# Shaping a helical minibinder against an arginine-rich phosphatase surface

This site asks a binder to engage charged and nonpolar groups side by side. Arginines are scattered across it, interspersed with tyrosine and proline rings and a few acidic side chains. Any charge that a binder covers loses some of its surrounding water, a cost that new interactions have to repay.

The target is D,D-heptose 1,7-bisphosphate phosphatase from Alphaproteobacteria: MSRDSWPLDPDGVWREVLTTEFASGRPGLFLDRDGVIVEEVTYLHRVEDISLMPGIADLILAANRASVPVVVVTNQSGVGRGLYGWDDFAAVQDEIARKLAERGAFWNAVYASPFPPGDWPMRKPKPGMLLAGARALALDLASSWILGDRATDMAAGRRAGIAGGFFIGAGYDEGEVDRALGHGDEMFTVERIATPGAAVARLAILSGA

The starting design is a 70-residue minibinder: DEEEEKKDAEGYALRAEQEGQVQINLAMVAATSDGKKKKAALDMIASLENEMDDTFDDILIRQERMAARQ

Every structure and every effect on binding here is computed, not measured. Each candidate makes one swap in the current lead, initially the starting design, and is compared with that lead.

## The first helix and the acidic face of the second

With Ala9Gln, predicted binding stays about level. Neither side chain at this position in the binder's first helix keeps contact with the target, so the added amide has no evident partner. Ala9 stays.

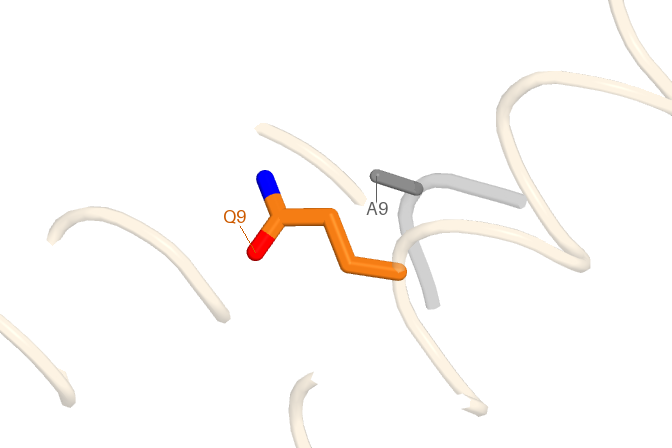
Ala9Gln, with the old binder laid onto the new pose, uses gray for the old side chain and orange for the new, while target residues, blue elsewhere, are too distant to appear. Here and below, any dashes link polar atoms that lie close in one sampled model; a bond that most other predictions lack is treated as absent in the text.

Asp57Lys is predicted to be strongly affinity-reducing. In the binder's second helix, Asp57 forms a salt bridge with target Arg159, hydrogen-bonds to His183 and rests against Pro125. The lysine candidate cannot be placed reliably on the target. Reversing the charge plausibly turns attraction to Arg159 into repulsion, and Asp57 stays.

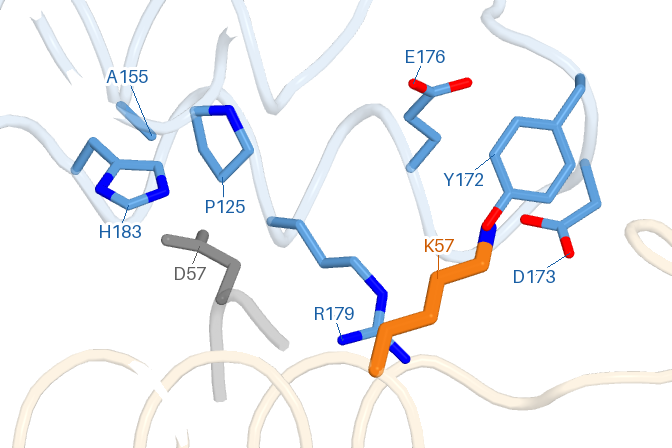
Asp57Lys is laid onto the earlier pose, near target Pro125, Arg179 and His183.

After Asp58Glu, modelled binding is better than that of the current lead. The binder's Asp58, on the second helix, forms a salt bridge with target Arg179, whereas the longer glutamate only grazes it. These contacts do not explain the gain, though glutamate generally suits a helix better than aspartate. This candidate becomes the current lead.

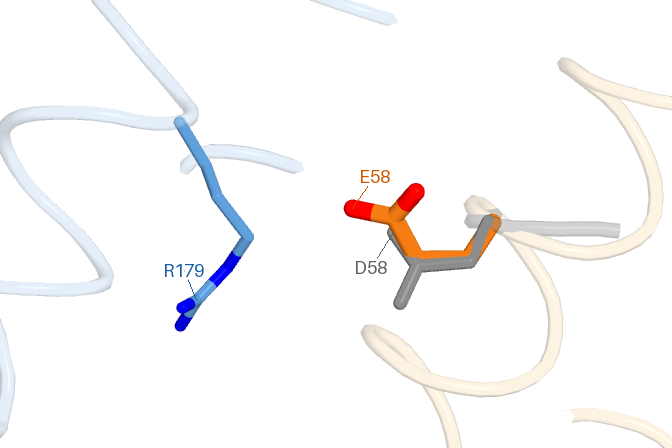
Asp58Glu is shown with target Arg179.

The Asp53Trp swap seems to hurt badly in the prediction. The binder's Asp53 lies against target Pro117 and pairs with Arg123, and with tryptophan no dependable pose emerges. The indole cannot replace the salt bridge and may be too large to sit beside this loop. Asp53 stays.

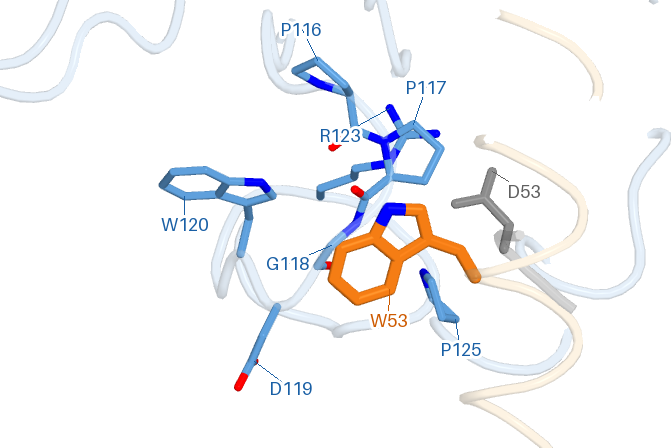
Asp53Trp is laid onto the earlier pose, beside target Pro117, Trp120 and Arg123.

If the binder acquires Glu49Asp, the complex is expected to be less stable. Both acids hydrogen-bond to target Ser77, pair with Arg81 and touch Pro117. The shorter aspartate, however, no longer lies against Arg81, and the binder's Gln23 loses its hydrogen bond to that arginine. Reach appears to matter as well as charge, and Glu49 stays.

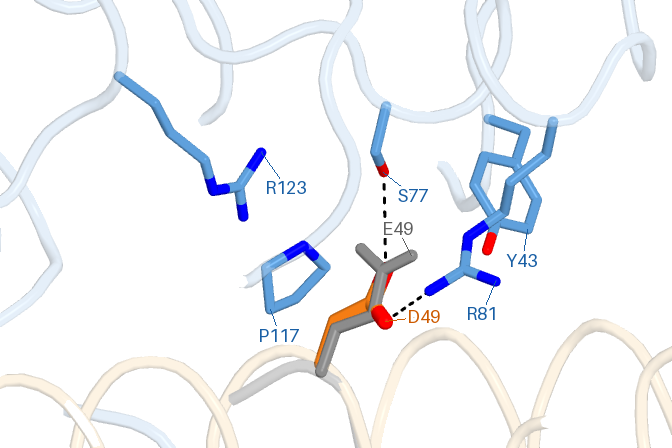
Glu49Asp is shown among target Tyr43, Ser77, Arg81, Pro117 and Arg123.

Given Asp57Phe, predicted binding drops sharply, and the model finds no trustworthy placement. A phenyl ring can replace neither the salt bridge to target Arg159 nor the hydrogen bond to His183. Since a neutral residue fares badly too, repulsion alone is unlikely to explain this position's sensitivity. Asp57 stays.

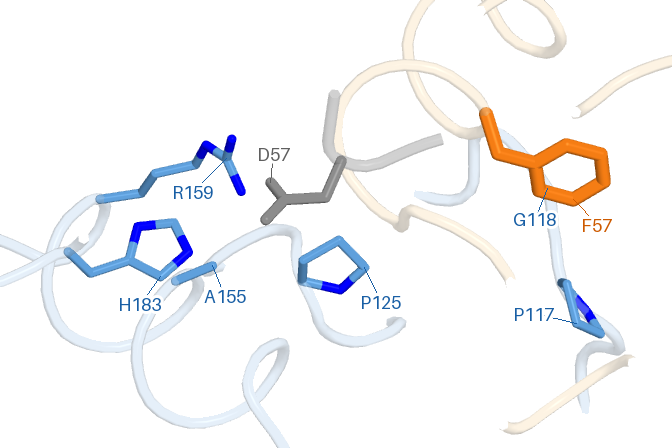
Asp57Phe is laid onto the earlier pose, near target Pro125, Arg159 and His183.

## Where the second helix meets the target's loops

Leu42Ile comes out as roughly affinity-neutral in the model. Early in the binder's second helix, leucine touches target Leu83, while isoleucine touches both Leu83 and Tyr43. This nonpolar patch seems to accept either branching pattern, and the lead keeps Leu42.

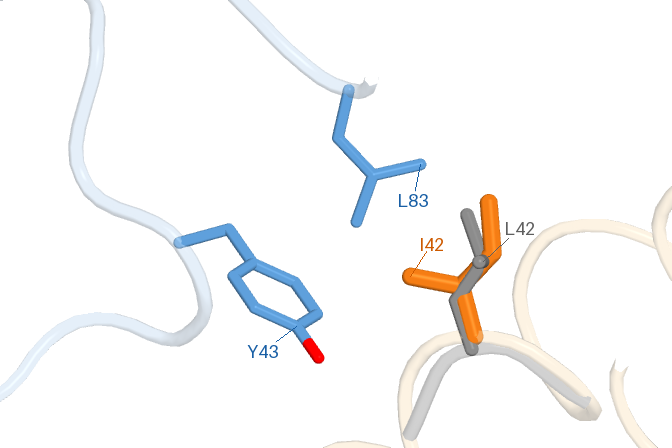
Leu42Ile is shown with target Tyr43 and Leu83.

Predicted binding after Phe56Tyr is on par with that of the current lead. The binder's Phe56 lies across target Gly118, Asp119, Pro125 and Lys126. Tyrosine gives up Gly118 but hydrogen-bonds to Asp119, a bond that may only repay the water its hydroxyl sheds. Phe56 stays.

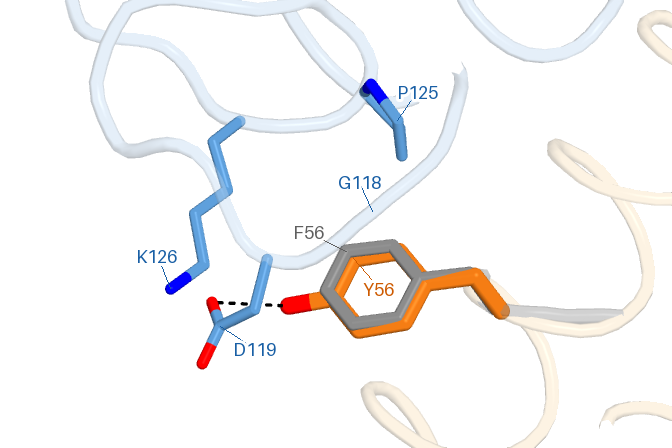
Phe56Tyr is shown against target Gly118, Asp119, Pro125 and Lys126.

The Asn50Tyr swap seems to do little to computed binding. Midway along the second helix, the binder's Asn50 hydrogen-bonds to target Arg150 and nestles against it and Tyr172. Tyrosine still touches both but hydrogen-bonds to target Glu40 instead, while the binder's Asp54 loses its close fit against Arg179. The trade looks even, and Asn50 stays.

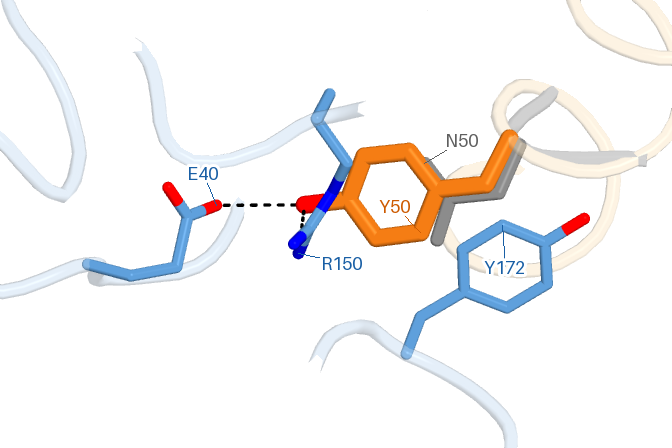
Asn50Tyr is shown with target Glu40, Arg150 and Tyr172.

Should the binder take on Ala46Leu, the modelled complex is less stable. The binder's Ala46 sits against target Tyr43. Leucine also reaches target Thr42, and the binder's Leu42 gains contact with Tyr43. The extra contact does not account for the decline, though a larger side chain may crowd this loop. Ala46 stays.

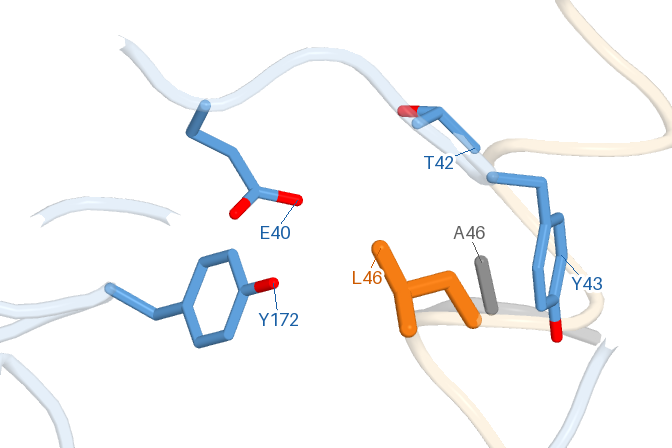
Ala46Leu is shown near target Glu40, Thr42, Tyr43 and Tyr172.

## The flanks of the interface

With Glu64Met, predicted binding falls steeply. Near the end of the binder's second helix, Glu64 forms salt bridges with target Arg158 and Arg159. The methionine candidate has no reliable pose. Its side chain is similar in length but uncharged, which suggests that the carboxylate is what counts. Glu64 stays.

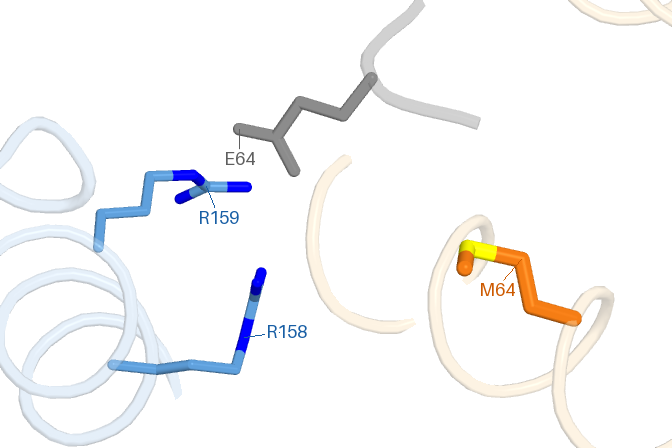
Glu64Met is laid onto the earlier pose, beside target Arg158 and Arg159.

Arg15Met is classed as affinity-enhancing by the prediction. In the binder's first helix, Arg15 has no lasting target contact, and methionine merely brushes target Gly118. The larger change is around target Arg81: the binder's Glu19 now forms a salt bridge with it and Val22 and Leu26 settle against it, while Gln23 and Ile45 let go. Removing a positive charge may let this helix sit better on a basic surface. This candidate, which retains Glu58, becomes the current lead.

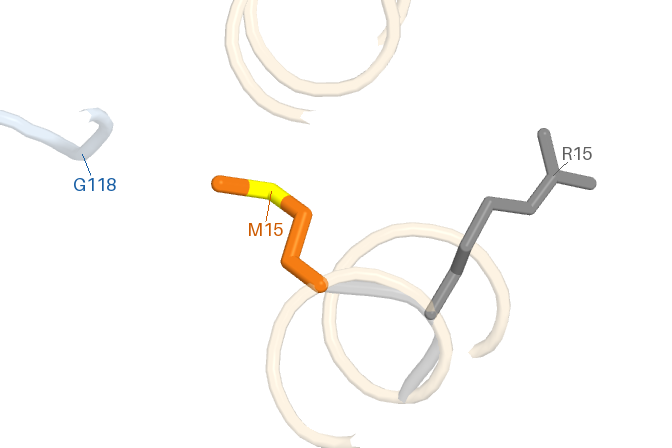
Arg15Met is shown near target Gly118, with the old binder laid onto the new pose.

## The middle of the second helix

After Asn50Asp, computed binding is far worse than that of the current lead. The binder's aspartate makes a salt bridge with target Arg150 but loses asparagine's contact and backbone hydrogen bond with Tyr172. The binder's Val22 and Leu26 also leave target Arg81 as Gln23 and Ile45 return, and Leu26 leaves target Leu83. Another acid may be unwelcome here, since the binder's nearby Asp54 already lies close to target Asp173 and Glu176. Asn50 stays.

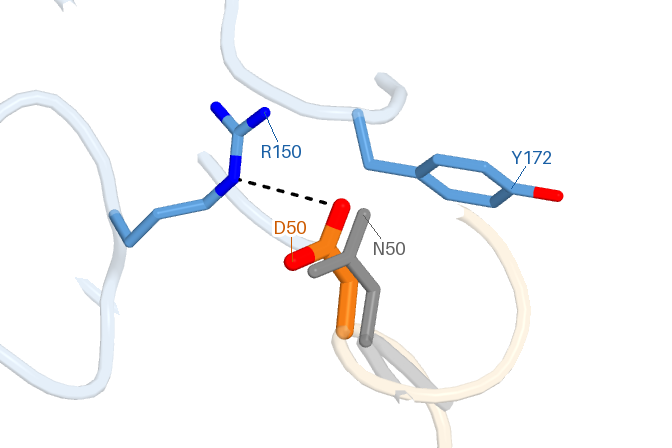
Asn50Asp is shown with target Arg150 and Tyr172.

The Asn50Ile swap appears to leave predicted binding about unchanged. Isoleucine still touches target Tyr172, although the position loses its hydrogen bonds and its contact with Arg150, and the binder's Asp54 parts from Tyr172. Asparagine's polar bonds therefore look dispensable. The tolerated residues at position 50 are all uncharged and all touch Tyr172. The lead keeps Asn50.

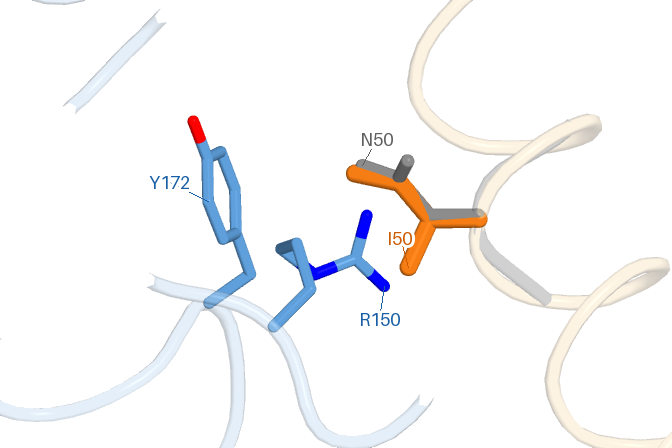
Asn50Ile is shown with target Arg150 and Tyr172.

If the binder acquires Met52Ile, the complex is expected to be about as stable as before. Both side chains lean on target Pro117, whose ring seems content with either flexible or branched nonpolar cover. Met52 stays.

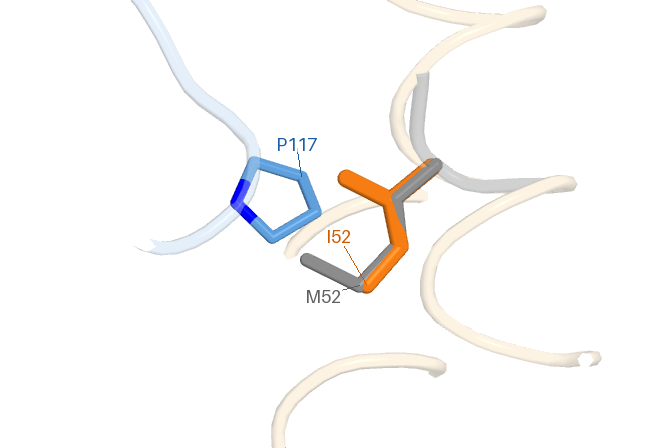
Met52Ile is shown against target Pro117.

Given Ala46Lys, modelled binding drops a long way. Like leucine, lysine adds target Thr42 to alanine's contact with Tyr43. The binder's Glu49 gains a salt bridge with target Arg123, but its Val22 leaves Arg81 and its Asn50 loses the backbone hydrogen bond to Tyr172. Bulk again seems to disturb the fit, perhaps compounded by positive charge. Ala46 stays.

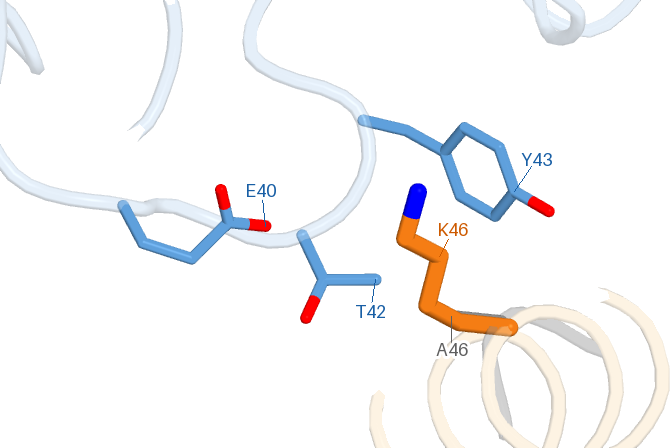
Ala46Lys is shown near target Glu40, Thr42 and Tyr43.

## Facing Arg159 and Arg81

Asp57Tyr is computed to be strongly affinity-reducing, and its placement is uncertain. A hydroxyl could in principle hydrogen-bond to target His183, but it offers no charge to Arg159. Every replacement tried here is both larger than aspartate and without its negative charge, so the two effects cannot be separated. Asp57 stays.

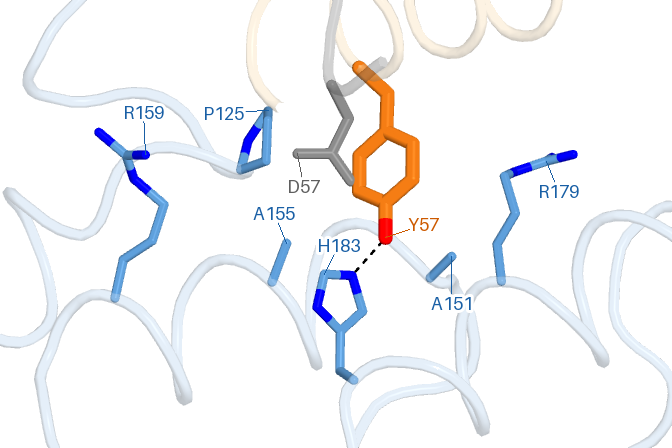
Asp57Tyr is laid onto the earlier pose, near target Pro125, Arg159, Arg179 and His183.

Predicted binding after Glu19Asp is much worse than that of the current lead. The binder's Glu19 reaches from the first helix to pair with target Arg81, whereas aspartate makes no lasting target contact. The binder's Val22 and Leu26 also lose Arg81, and Leu26 loses target Leu83. The longer acid probably holds this whole patch in place, and Glu19 stays.

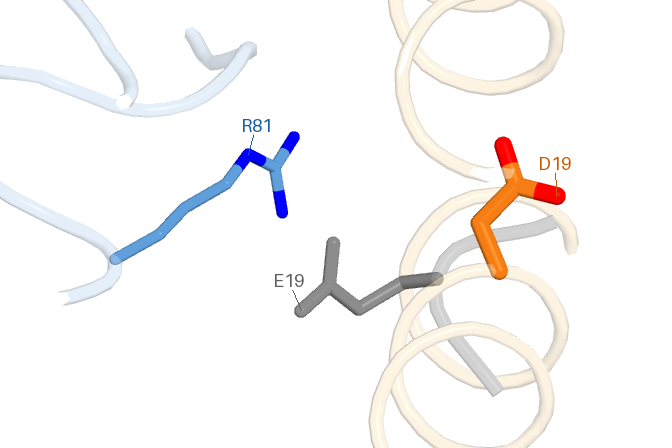
Glu19Asp is shown with target Arg81.

## What this target wants from a binder

The best design overall carries Arg15Met + Asp58Glu. It is predicted to bind far better than the starting design, with a confidently modelled interface.

Its sequence is: DEEEEKKDAEGYALMAEQEGQVQINLAMVAATSDGKKKKAALDMIASLENEMDDTFDEILIRQERMAARQ

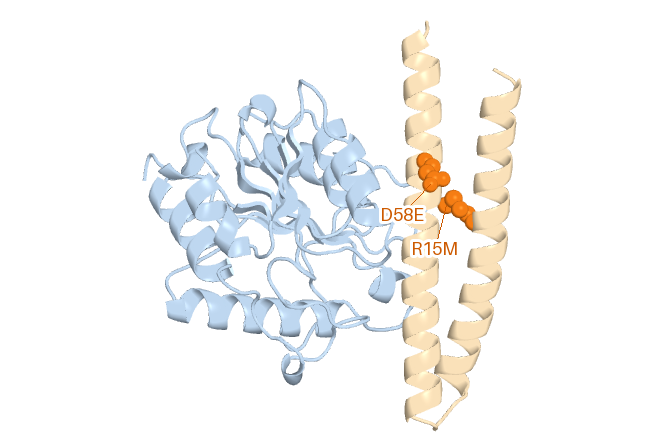
The final complex shows the target in pale blue and the binder in pale orange, with the side chains that differ from the start as orange spheres.

The predictions favor acids placed to meet particular arginines. Binder Glu19 and Glu49 engage target Arg81, and both need glutamate's length. Binder Asp53 meets Arg123, Asp57 meets Arg159 and His183, and Glu64 meets Arg158 and Arg159. Binder Asp54 pairs with Arg150 and Arg179, though no swap tests it.

Between these anchors, the models favor nonpolar cover and allow some latitude: leucine or isoleucine at binder position 42, methionine or isoleucine at 52, and phenylalanine or tyrosine at 56. Position 46 does best with a small alanine against target Tyr43, and position 50 with an uncharged residue against Tyr172. At the margins, methionine at 15 and glutamate at 58 are preferred despite little direct contact.

The predictions argue against shortening Glu19 or Glu49, replacing the anchoring acids with bulky, neutral or basic residues, enlarging position 46, or putting aspartate at 50. An added contact, even a salt bridge, is no assurance of better predicted binding.